Engineer: The target is shikimate kinase from Candidatus Nomurabacteria: MRKIYYVTGVSGTGKTTVTKELNKRGIFAIDQDSKEYGLCSWKHNKTMRNAKFEYGIGKEFLEANDWYCDIEKLKKILNENEKISFVCGVSANQDEYLNLFDKVFLLQCPLETLVKRIDEREDHQFGKHQSEKEHILNWYKDFPQNLIDKGAIVINNINPINIVVDKILKNIS

The starting nanobody, numbered sequentially along its chain, is: QVQLQESGGGLVQAGGSLRLSCAVSGIFVSRLTIYWYRQAPGKQRELVAIIYRNGKTEYADSAKGRFTISRDNTKNTVYLQMDNLKPEDTAVYYCNAIRRMFSYWGQGTQVTVSS

Computed backbone of the complex, before any changes:
């Protein structure tokens, strides 16, 4: 029976690692950020024109541009699989397509862990101003809570990956 | 920089109506998902209504049929029309805007419904 599941979370919660473990177990799982499928691209917030992310571009790019999923391409890929499918990622427009999925999983880590991972990663930029940093930290709290309020199944990513994925699969059996 | 400012709160008799506004500056309101939350003293903050970037709306069960969220892109403002108000609607009402990597909050507006 075809079942479609979404695994999401803020940056640093282990979405890519979960994708790889699911694939290792022979389960169809798509990394939403992978170039293999071409599902998502950067687009300018005001114009919706394509934008190109390059390393070294500062927070100004992240403030002006968002990561958008091509919903029609996503539907096409999911409709071609007759078994269980996972899509792992986050996009600016995910509220428009989460209703396609039978269940939504939310990966969480302790906030202090996420803050440390952000400080260490090049693909995250803290703002130049305290108010911008506050808004980013608010997102790390508010985005997960918004999904919890909508019935997302919380998976704490504080264990080895095999245990984390076991917990996900237990919720679909 | 993005800022949210709520207005339209006040004191109203049970059965009355209020319209709350969430004025947005620094970004087109159509680029945001806007949430209305409320928080009564000693209670957890609760969701009231959502308007998505594409204009689709959702409501909490407590708001359905009485509250309407809407957006005016020319005024860059989201509204919450609250009809048939009840004393249990008494709370501070907040607008919240979320986009990827950023979450913005207003300062809140008090709504008080007397019996």
């Amino acid at each position: 029976m075809r079942k479609i599941y979404y695994v999401t979370g803020v940056s640093g919660t282990g979405k890519t690692t979960v994708t790889k473990e699911l694939n290792k177990r022979g389960i169809f799982a798509i990394d939403q950020d992978s170039k293999e499928y071409g599902l998502c691209s950067w687009k300018h917030n005001k114009t919706m024109r394509n934008a190109k992310f390059e390393y070294g571009i500062g927070k100004e790019f992240l403030e002006a541009n968002d990561w958008y999923c091509d919903i029609e391409k996503l539907k096409k890929i999911l409709n071609e699989n007759e078994k269980i499918s996972f899509v792992c990622g986050v996009s600016a427009n995910q509220d428009e397509y989460l209703n396609l999925f039978d269940k939504v999983f939310l990966l969480q880590c302790p906030l202090e862990t996420l803050v440390k991972r952000i400080d260490e990663r090049e693909d995250h930029q803290f703002g130049k101003h305290q108010s911008e940093k506050e808004h980013i930290l608010n997102w790390y709290k508010d985005f997960p809570q918004n999904l919890i309020d909508k019935g997302a199944i919380v998976i704490n990513n504080i264990n080895p990956i095999n245990i984390v994925v076991d917990k996900i699969l237990k919720n679909i059996s | 920089q993005v800022q949210l400012q709520e207005s339209g709160g006040g004191l109203v008799q049970a059965g009355g109506s209020l319209r709350l506004s969430c004025a947005v500056s620094g970004i087109f309101v159509s680029r945001l998902t806007i949430y209305w939350y409320r928080q009564a003293p000693g209670k957890q903050r609760e969701l009231v209504a959502i308007i998505y970037r594409n204009g689709k709306t959702e409501y909490a069960d407590s708001a359905k049929g009485r509250f309407t969220i809407s957006r005016d892109n020319t005024k860059n403002t989201v509204y919450l029309q609250m009809d048939n108000l009840k004393p249990e609607d008494t709370a501070v009402y907040y607008c919240n805007a979320i986009r990827r990597m950023f979450s913005y909050w207003g300062q809140g507006t008090q709504v008080t419904v007397s019996s």

Every structure and binding effect here is a computed prediction, not a measurement.

The first trial is Phe102Val in the nanobody's CDR3, where the ring rests against the target's His135 and Ile136. How does it fare?

Analyst: It is predicted to be harmful, so the starting design remains the running best. No reliable pose emerges, though valine may be too short to cover that helix surface.

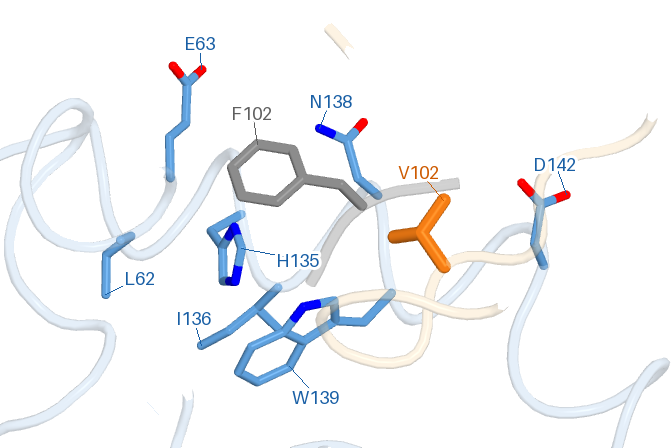
Phe102Val is shown near the target's His135 and Ile136, with the old side chain gray, the new one orange and target residues blue. Dashes in these pictures mark polar contacts in a single prediction; a bond that most other predictions lack is treated as absent in the text.

Engineer: What about Phe28Tyr + Tyr35Gln in CDR1? Phe28 touches the target's Lys46, and Tyr35 lies against its Asn146 and hydrogen-bonds to it.

Analyst: The pair is predicted to be harmless, with no gain, and is not kept. Tyr28 still meets Lys46 and Gln35 still bonds to Asn146, which probably explains the similar result.

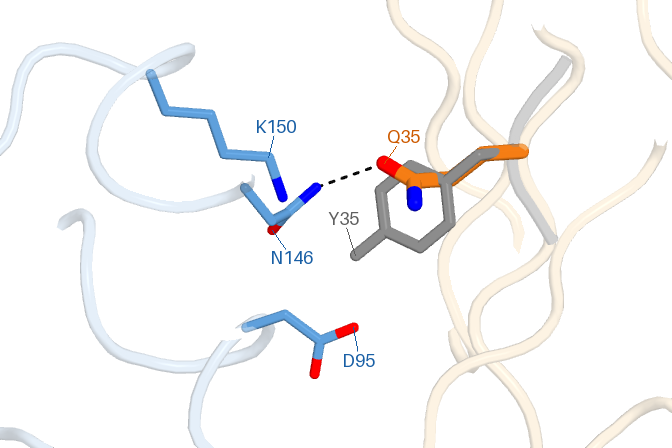
Tyr35Gln is shown with the target's Asp95, Asn146 and Lys150.

Engineer: Next is Tyr52Val + Arg53Ser in CDR2. Tyr52 contacts the target's Asp95 and hydrogen-bonds to its Lys150, while Arg53 leans on and bonds to its Tyr68.

Analyst: This is predicted to boost binding and becomes the running best. Val52 sits against the target's Asp95 and Glu96, and Ser53 hydrogen-bonds to Glu96. The nanobody's Tyr37 gains a bond to the target's Asp149, and its Ile50 reaches Lys150, while Tyr35 trades its Asn146 bond for one to Asp95. Smaller side chains may let this face settle closer, though neither replacement can be credited alone.

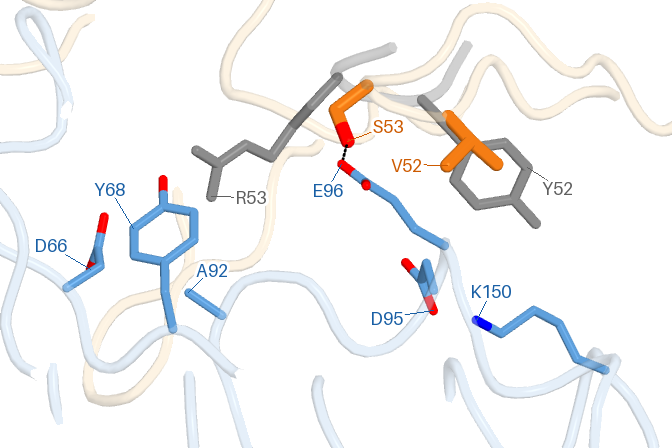
Tyr52Val + Arg53Ser is shown with the target's Tyr68, Asp95, Glu96 and Lys150.

Engineer: And Tyr35Phe + Phe102Leu? Tyr35 bonds to the target's Asp95 and touches its Asn146. Phe102 now contacts the target's Leu62, Glu63, Phe126 and His135.

Analyst: Together they are predicted to diminish binding, and the pose is too uncertain to read. Losing the hydroxyl at 35, the ring at 102, or both could be responsible.

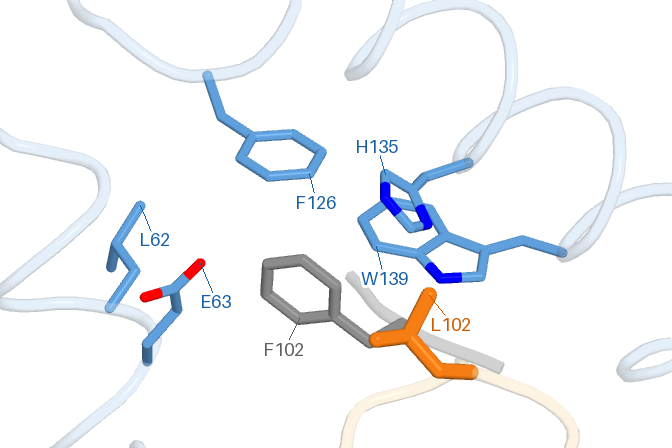
Phe102Leu is shown with the target's Leu62, Glu63, Phe126 and His135.

Engineer: How about Ile98Val + Phe102Arg in CDR3? Ile98 lies along the target's Asp142, Phe143 and Asn146, and Phe102 occupies the same patch as before.

Analyst: That is predicted to be very harmful, again without a dependable pose. A charged side chain may suit the partly hydrophobic patch poorly, but the shortening at 98 could also contribute.

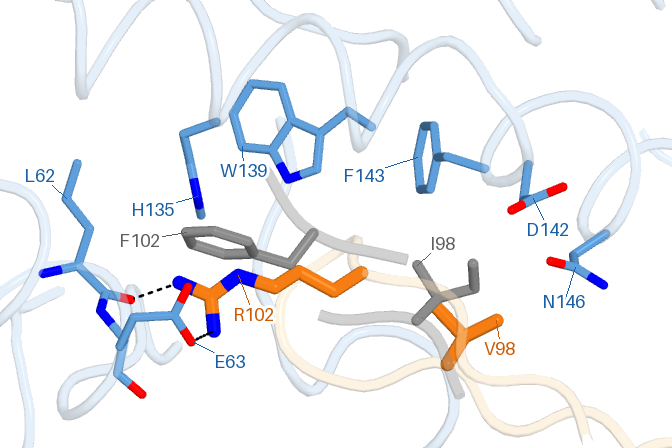
Ile98Val + Phe102Arg is shown with the target's Leu62, His135, Asp142 and Phe143.

Engineer: What does Lys56Arg do in CDR2? The lysine only grazes the target's Asn99.

Analyst: It is predicted to be helpful and joins the running best. Arg56 lies against Asn99 and hydrogen-bonds to the backbone of the target's Asp95. The charge is unchanged, so the gain likely comes from arginine's longer reach and broad hydrogen-bonding tip.

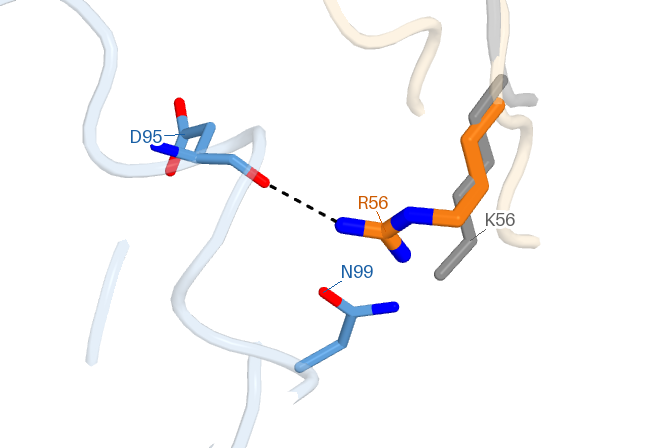
Lys56Arg is shown with the target's Asp95 and Asn99.

Engineer: Then comes Leu32Val + Met101Leu. Leu32 in CDR1 has no lasting target contact, and Met101 in CDR3 rests on the target's Ile136 and Trp139.

Analyst: The prediction is diminished binding. Val32 also stays off the target, while Leu101 meets its Val10, Trp139 and Phe143. The nanobody's Arg100 leaves Trp139 for the target's Leu62, and its Arg99 loses a backbone bond to Trp139, so the loop may be seated less well.

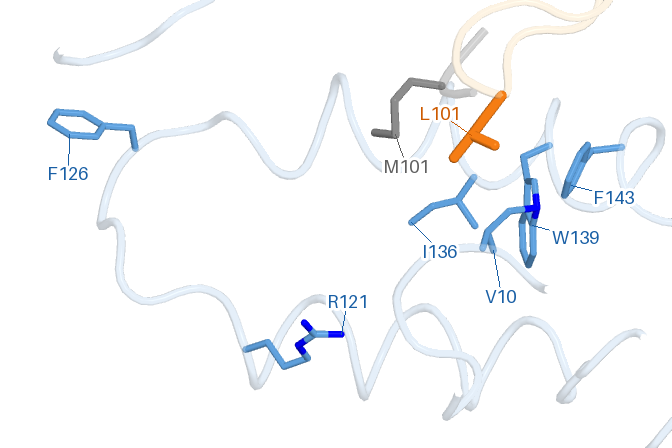
Met101Leu is shown with the target's Val10, Ile136, Trp139 and Phe143.

Engineer: What if it is Thr33Ser + Met101Leu? Thr33 in CDR1 touches and hydrogen-bonds to the target's Asp95, and Met101 still sits on its Ile136 and Trp139.

Analyst: This pairing is predicted to be harmless but no better, so it is set aside. Ser33 preserves the bond, and Leu101 contacts the target's Leu62, Phe126 and Trp139. The hydroxyl at 33 seems to be enough for Asp95.

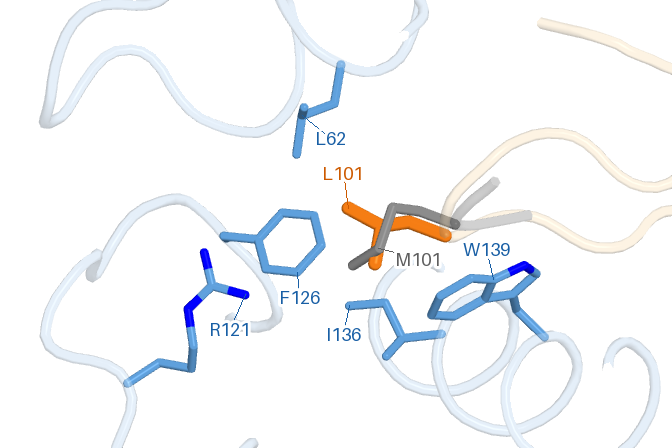
Met101Leu is shown with the target's Leu62, Phe126, Ile136 and Trp139.

Engineer: Now take Thr33Ser + Arg100Gly. Thr33 has that Asp95 bond, and Arg100 in CDR3 lies against the target's Trp139.

Analyst: Binding is predicted to get a boost, and both enter the running best. Ser33 keeps its bond, and the backbone of Gly100 hydrogen-bonds to Trp139, replacing the bond from the nanobody's Arg99. Glycine may let the loop fit more closely around the tryptophan, although its effect is not isolated.

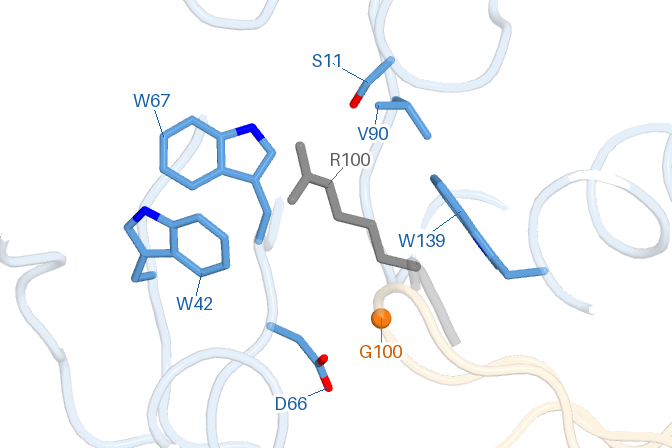
Arg100Gly is shown with the target's Asp66, Trp67, Val90 and Trp139.

Engineer: What about Met101Leu alone? The methionine now touches the target's Phe126 and Trp139.

Analyst: By itself it is predicted to be harmful. Leu101 keeps Trp139 but exchanges Phe126 for the target's Phe143, and the nanobody's Ile98 loses contact with Asp142 and Phe143. Gly100 gains a backbone bond to the target's Ala92, yet flexible, unbranched methionine seems to fit these aromatics better.

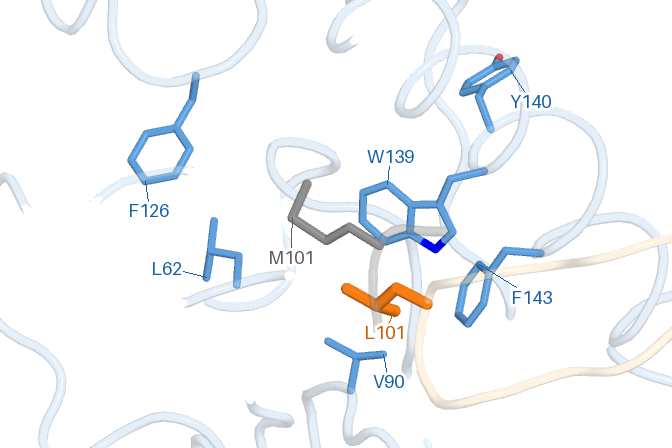
Met101Leu is shown with the target's Phe126, Trp139 and Phe143.

Engineer: And Leu32Val + Met101Leu on this running best? Leu32 is still off the target, and Met101 is against its Phe126 and Trp139.

Analyst: Here the pair is predicted to be harmless, though it earns no place. Val32 makes no steady contact, and Leu101 reaches the target's Val10, Val90, Trp139 and Phe143, while the nanobody's Phe102 picks up Trp139. Extra hydrophobic contact may compensate, but the contacts don't show how Val32 would bring that about.

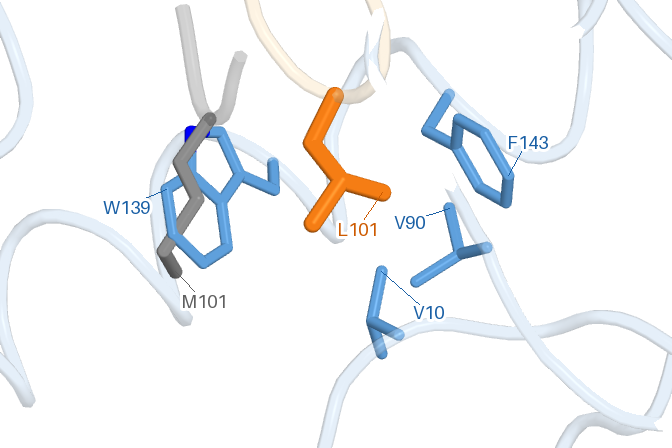
Met101Leu is shown with the target's Val10, Val90, Trp139 and Phe143, with the old binder laid onto the new pose.

Engineer: Next is Ser33His + Arg56Gly. Ser33 bonds to the target's Asp95, and Arg56 bonds to that residue's backbone and touches Asn99.

Analyst: These are predicted to diminish binding sharply. His33 still touches Asp95 but bonds to the backbone of the target's Ala92 instead, and Gly56 loses contact. Giving up both bonds to Asp95 probably outweighs a new salt bridge from the nanobody's Glu58 to the target's Lys150.

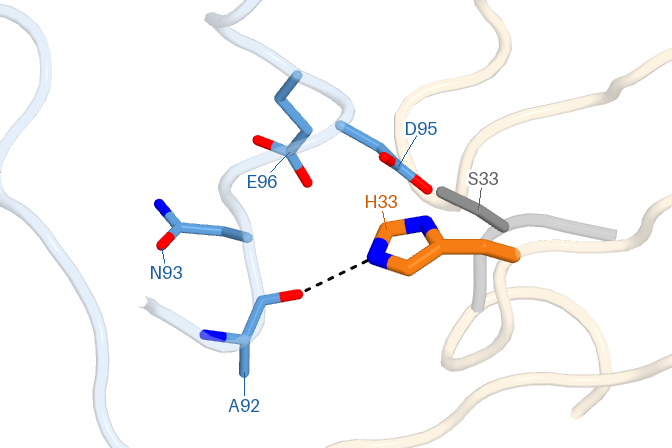
Ser33His is shown with the target's Ala92, Asp95 and Glu96.

Engineer: How does Ser53Lys + Met101Ile fare? Ser53 hydrogen-bonds to the target's Glu96, and Met101 meets its Phe126 and Trp139.

Analyst: It is predicted to be very harmful. Lys53 lies beside Glu96 without a salt bridge, bonding instead to the backbone of the target's Ala92. Ile101 keeps both aromatic contacts and adds the target's Leu62. The lost Glu96 bond or isoleucine's branched shape could be the cost.

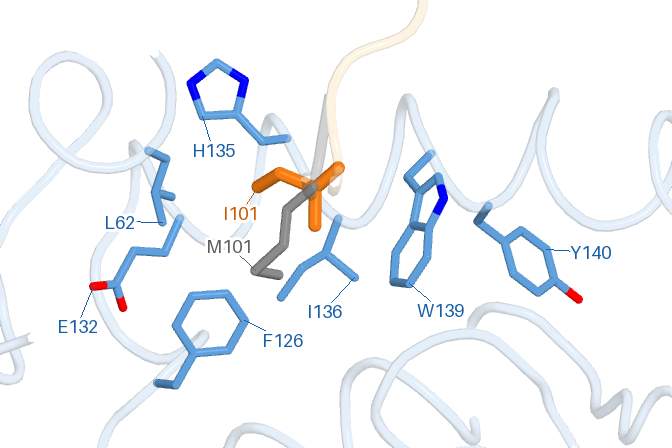
Met101Ile is shown with the target's Leu62, Phe126 and Trp139.

Engineer: What about Arg99Tyr + Tyr104Phe in CDR3? Arg99 forms a salt bridge with the target's Asp66 and bonds to its Glu63 backbone. Tyr104 touches the target's His135.

Analyst: The pair is predicted to diminish binding greatly. Tyr99 hydrogen-bonds to the target's Asn45 and Asp66 but cannot replace the charge pairing. Phe104 loses His135, and the nanobody's Ser103 loses its bond to the target's Asp142. Both ends of this stretch may be loosened.

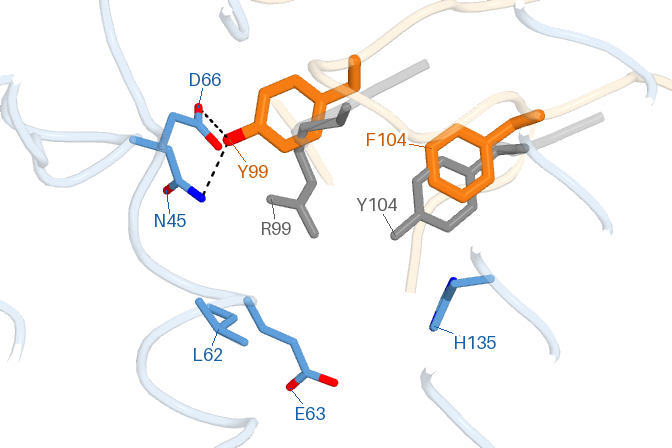
Arg99Tyr + Tyr104Phe is shown with the target's Asn45, Glu63, Asp66 and His135.

Engineer: Then there is Asn54Ile + Ile98Pro. Asn54 in CDR2 touches the target's Glu96, and Ile98 its Asp142 and Phe143.

Analyst: This is predicted to be harmless, and the running best stays as it is. Ile54 still meets Glu96, while Pro98 touches the target's Asn146. Neither the amide at 54 nor Ile98's particular contacts appear essential.

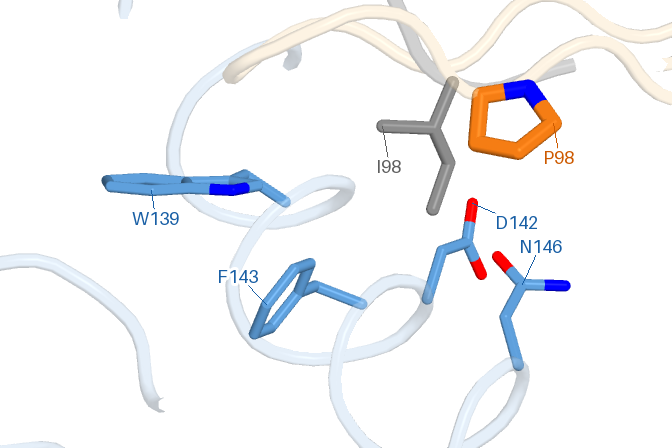
Ile98Pro is shown with the target's Asp142, Phe143 and Asn146.

Engineer: And Tyr35Phe + Asn54His? Tyr35 bonds to the target's Asp95 and touches its Asn146, and Asn54 sits by its Glu96.

Analyst: The predicted effect is strongly harmful. Phe35 contacts Asn146 and the target's Lys150 but has no hydroxyl for Asp95. His54 stays against Glu96, while the nanobody's Val52 loses it. The missing bond is a plausible cause, though histidine may share the blame.

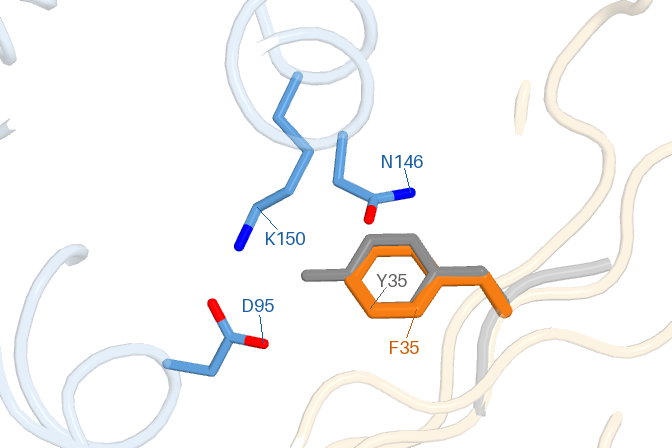
Tyr35Phe is shown with the target's Asp95, Asn146 and Lys150.

Engineer: What happens with Tyr35Ile + Asn54Ala, starting from those same contacts?

Analyst: Binding is again predicted to diminish greatly. Ile35 only brushes the target's Lys150. The backbones of Ala54 and the nanobody's Ser53 bond to Glu96, replacing the serine's side-chain bond, and its Arg45 gains a salt bridge to the target's Asp149. These apparently cannot make up for the losses around Asp95 and Asn146.

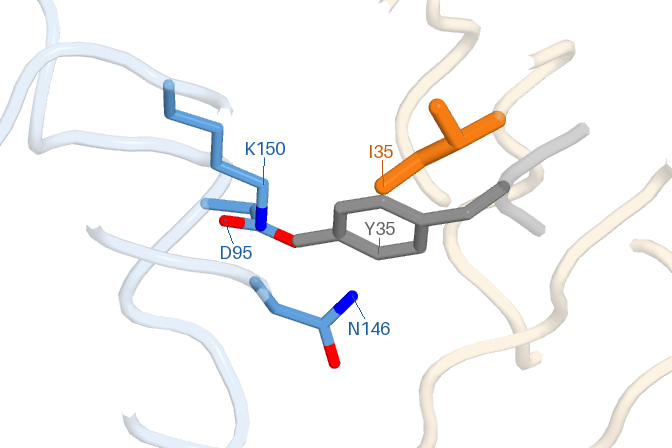
Tyr35Ile is shown with the target's Asp95, Asn146 and Lys150.

Engineer: How about Tyr35His + Ser103Asn? Tyr35 spans the target's Asp95 and Asn146. Ser103 in CDR3 touches the target's Asn138 and hydrogen-bonds to its Asp142 and, through the backbone, its His135.

Analyst: This is predicted to be very harmful. His35 bonds to the target's Lys150 instead of Asp95. Asn103 bonds to Asn146, giving up both of serine's bonds, and the nanobody's Asn96 loses its own bond to Asn146. Polarity alone seems insufficient when the side chains reach different partners.

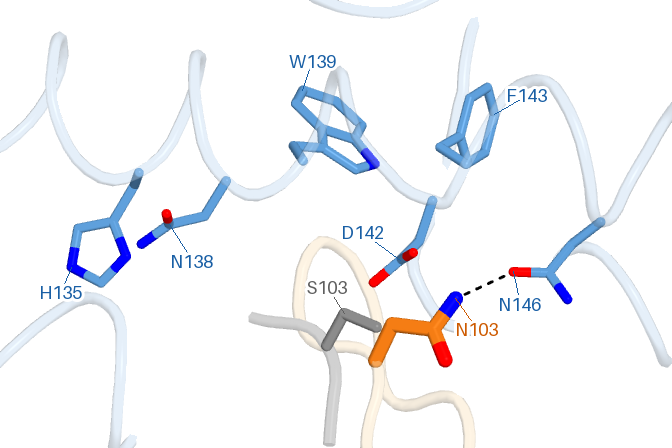
Ser103Asn is shown with the target's His135, Asn138, Asp142 and Asn146.

Engineer: Which design is best overall?

Analyst: It carries Thr33Ser + Tyr52Val + Arg53Ser + Lys56Arg + Arg100Gly and is predicted to bind far better than the start, with moderate confidence in the modelled interface: QVQLQESGGGLVQAGGSLRLSCAVSGIFVSRLSIYWYRQAPGKQRELVAIIVSNGRTEYADSAKGRFTISRDNTKNTVYLQMDNLKPEDTAVYYCNAIRGMFSYWGQGTQVTVSS

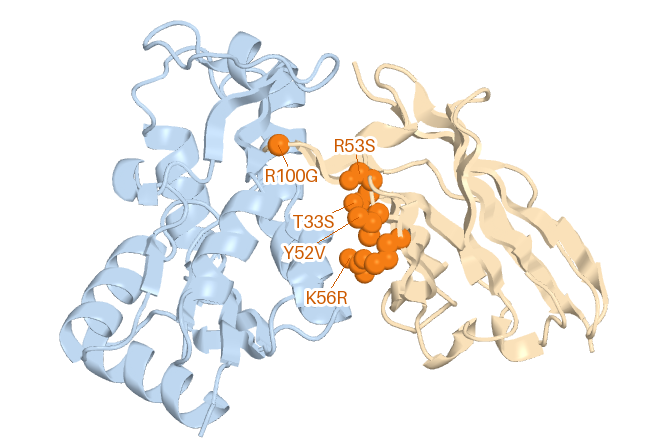
The whole final complex is shown with the target pale blue, the binder pale orange and side chains that differ from the start as orange spheres.

Engineer: So what does this target want from a binder?

Analyst: Around the target's acidic Asp95 and Glu96, the predictions favor well-placed hydrogen-bond donors: serines at nanobody positions 33 and 53, tyrosine at 35 and arginine at 56, with a compact valine at 52. Glutamine at 35 is tolerated in the starting design, but once the tyrosine bonds to Asp95, every pair replacing it fares worse.

In CDR3 they favor arginine at 99 for the target's Asp66, glycine at 100 and methionine at 101 against its Trp139, and phenylalanine at 102 between its Leu62 and His135. Ser103 and Tyr104 hold the helix bearing the target's His135 and Asp142, supported by the nanobody's framework Trp105, while its Tyr37 bonds to the target's Asn146 and Asp149.

The predictions argue against bulk at 33 or 53, stripping the side chain at 56, losing the charge at 99 and removing the ring at 102, and branched residues at 101 are neutral at best. Most of this rests on paired replacements, so the evidence for individual positions is firmest for Arg56, Met101 and Phe102.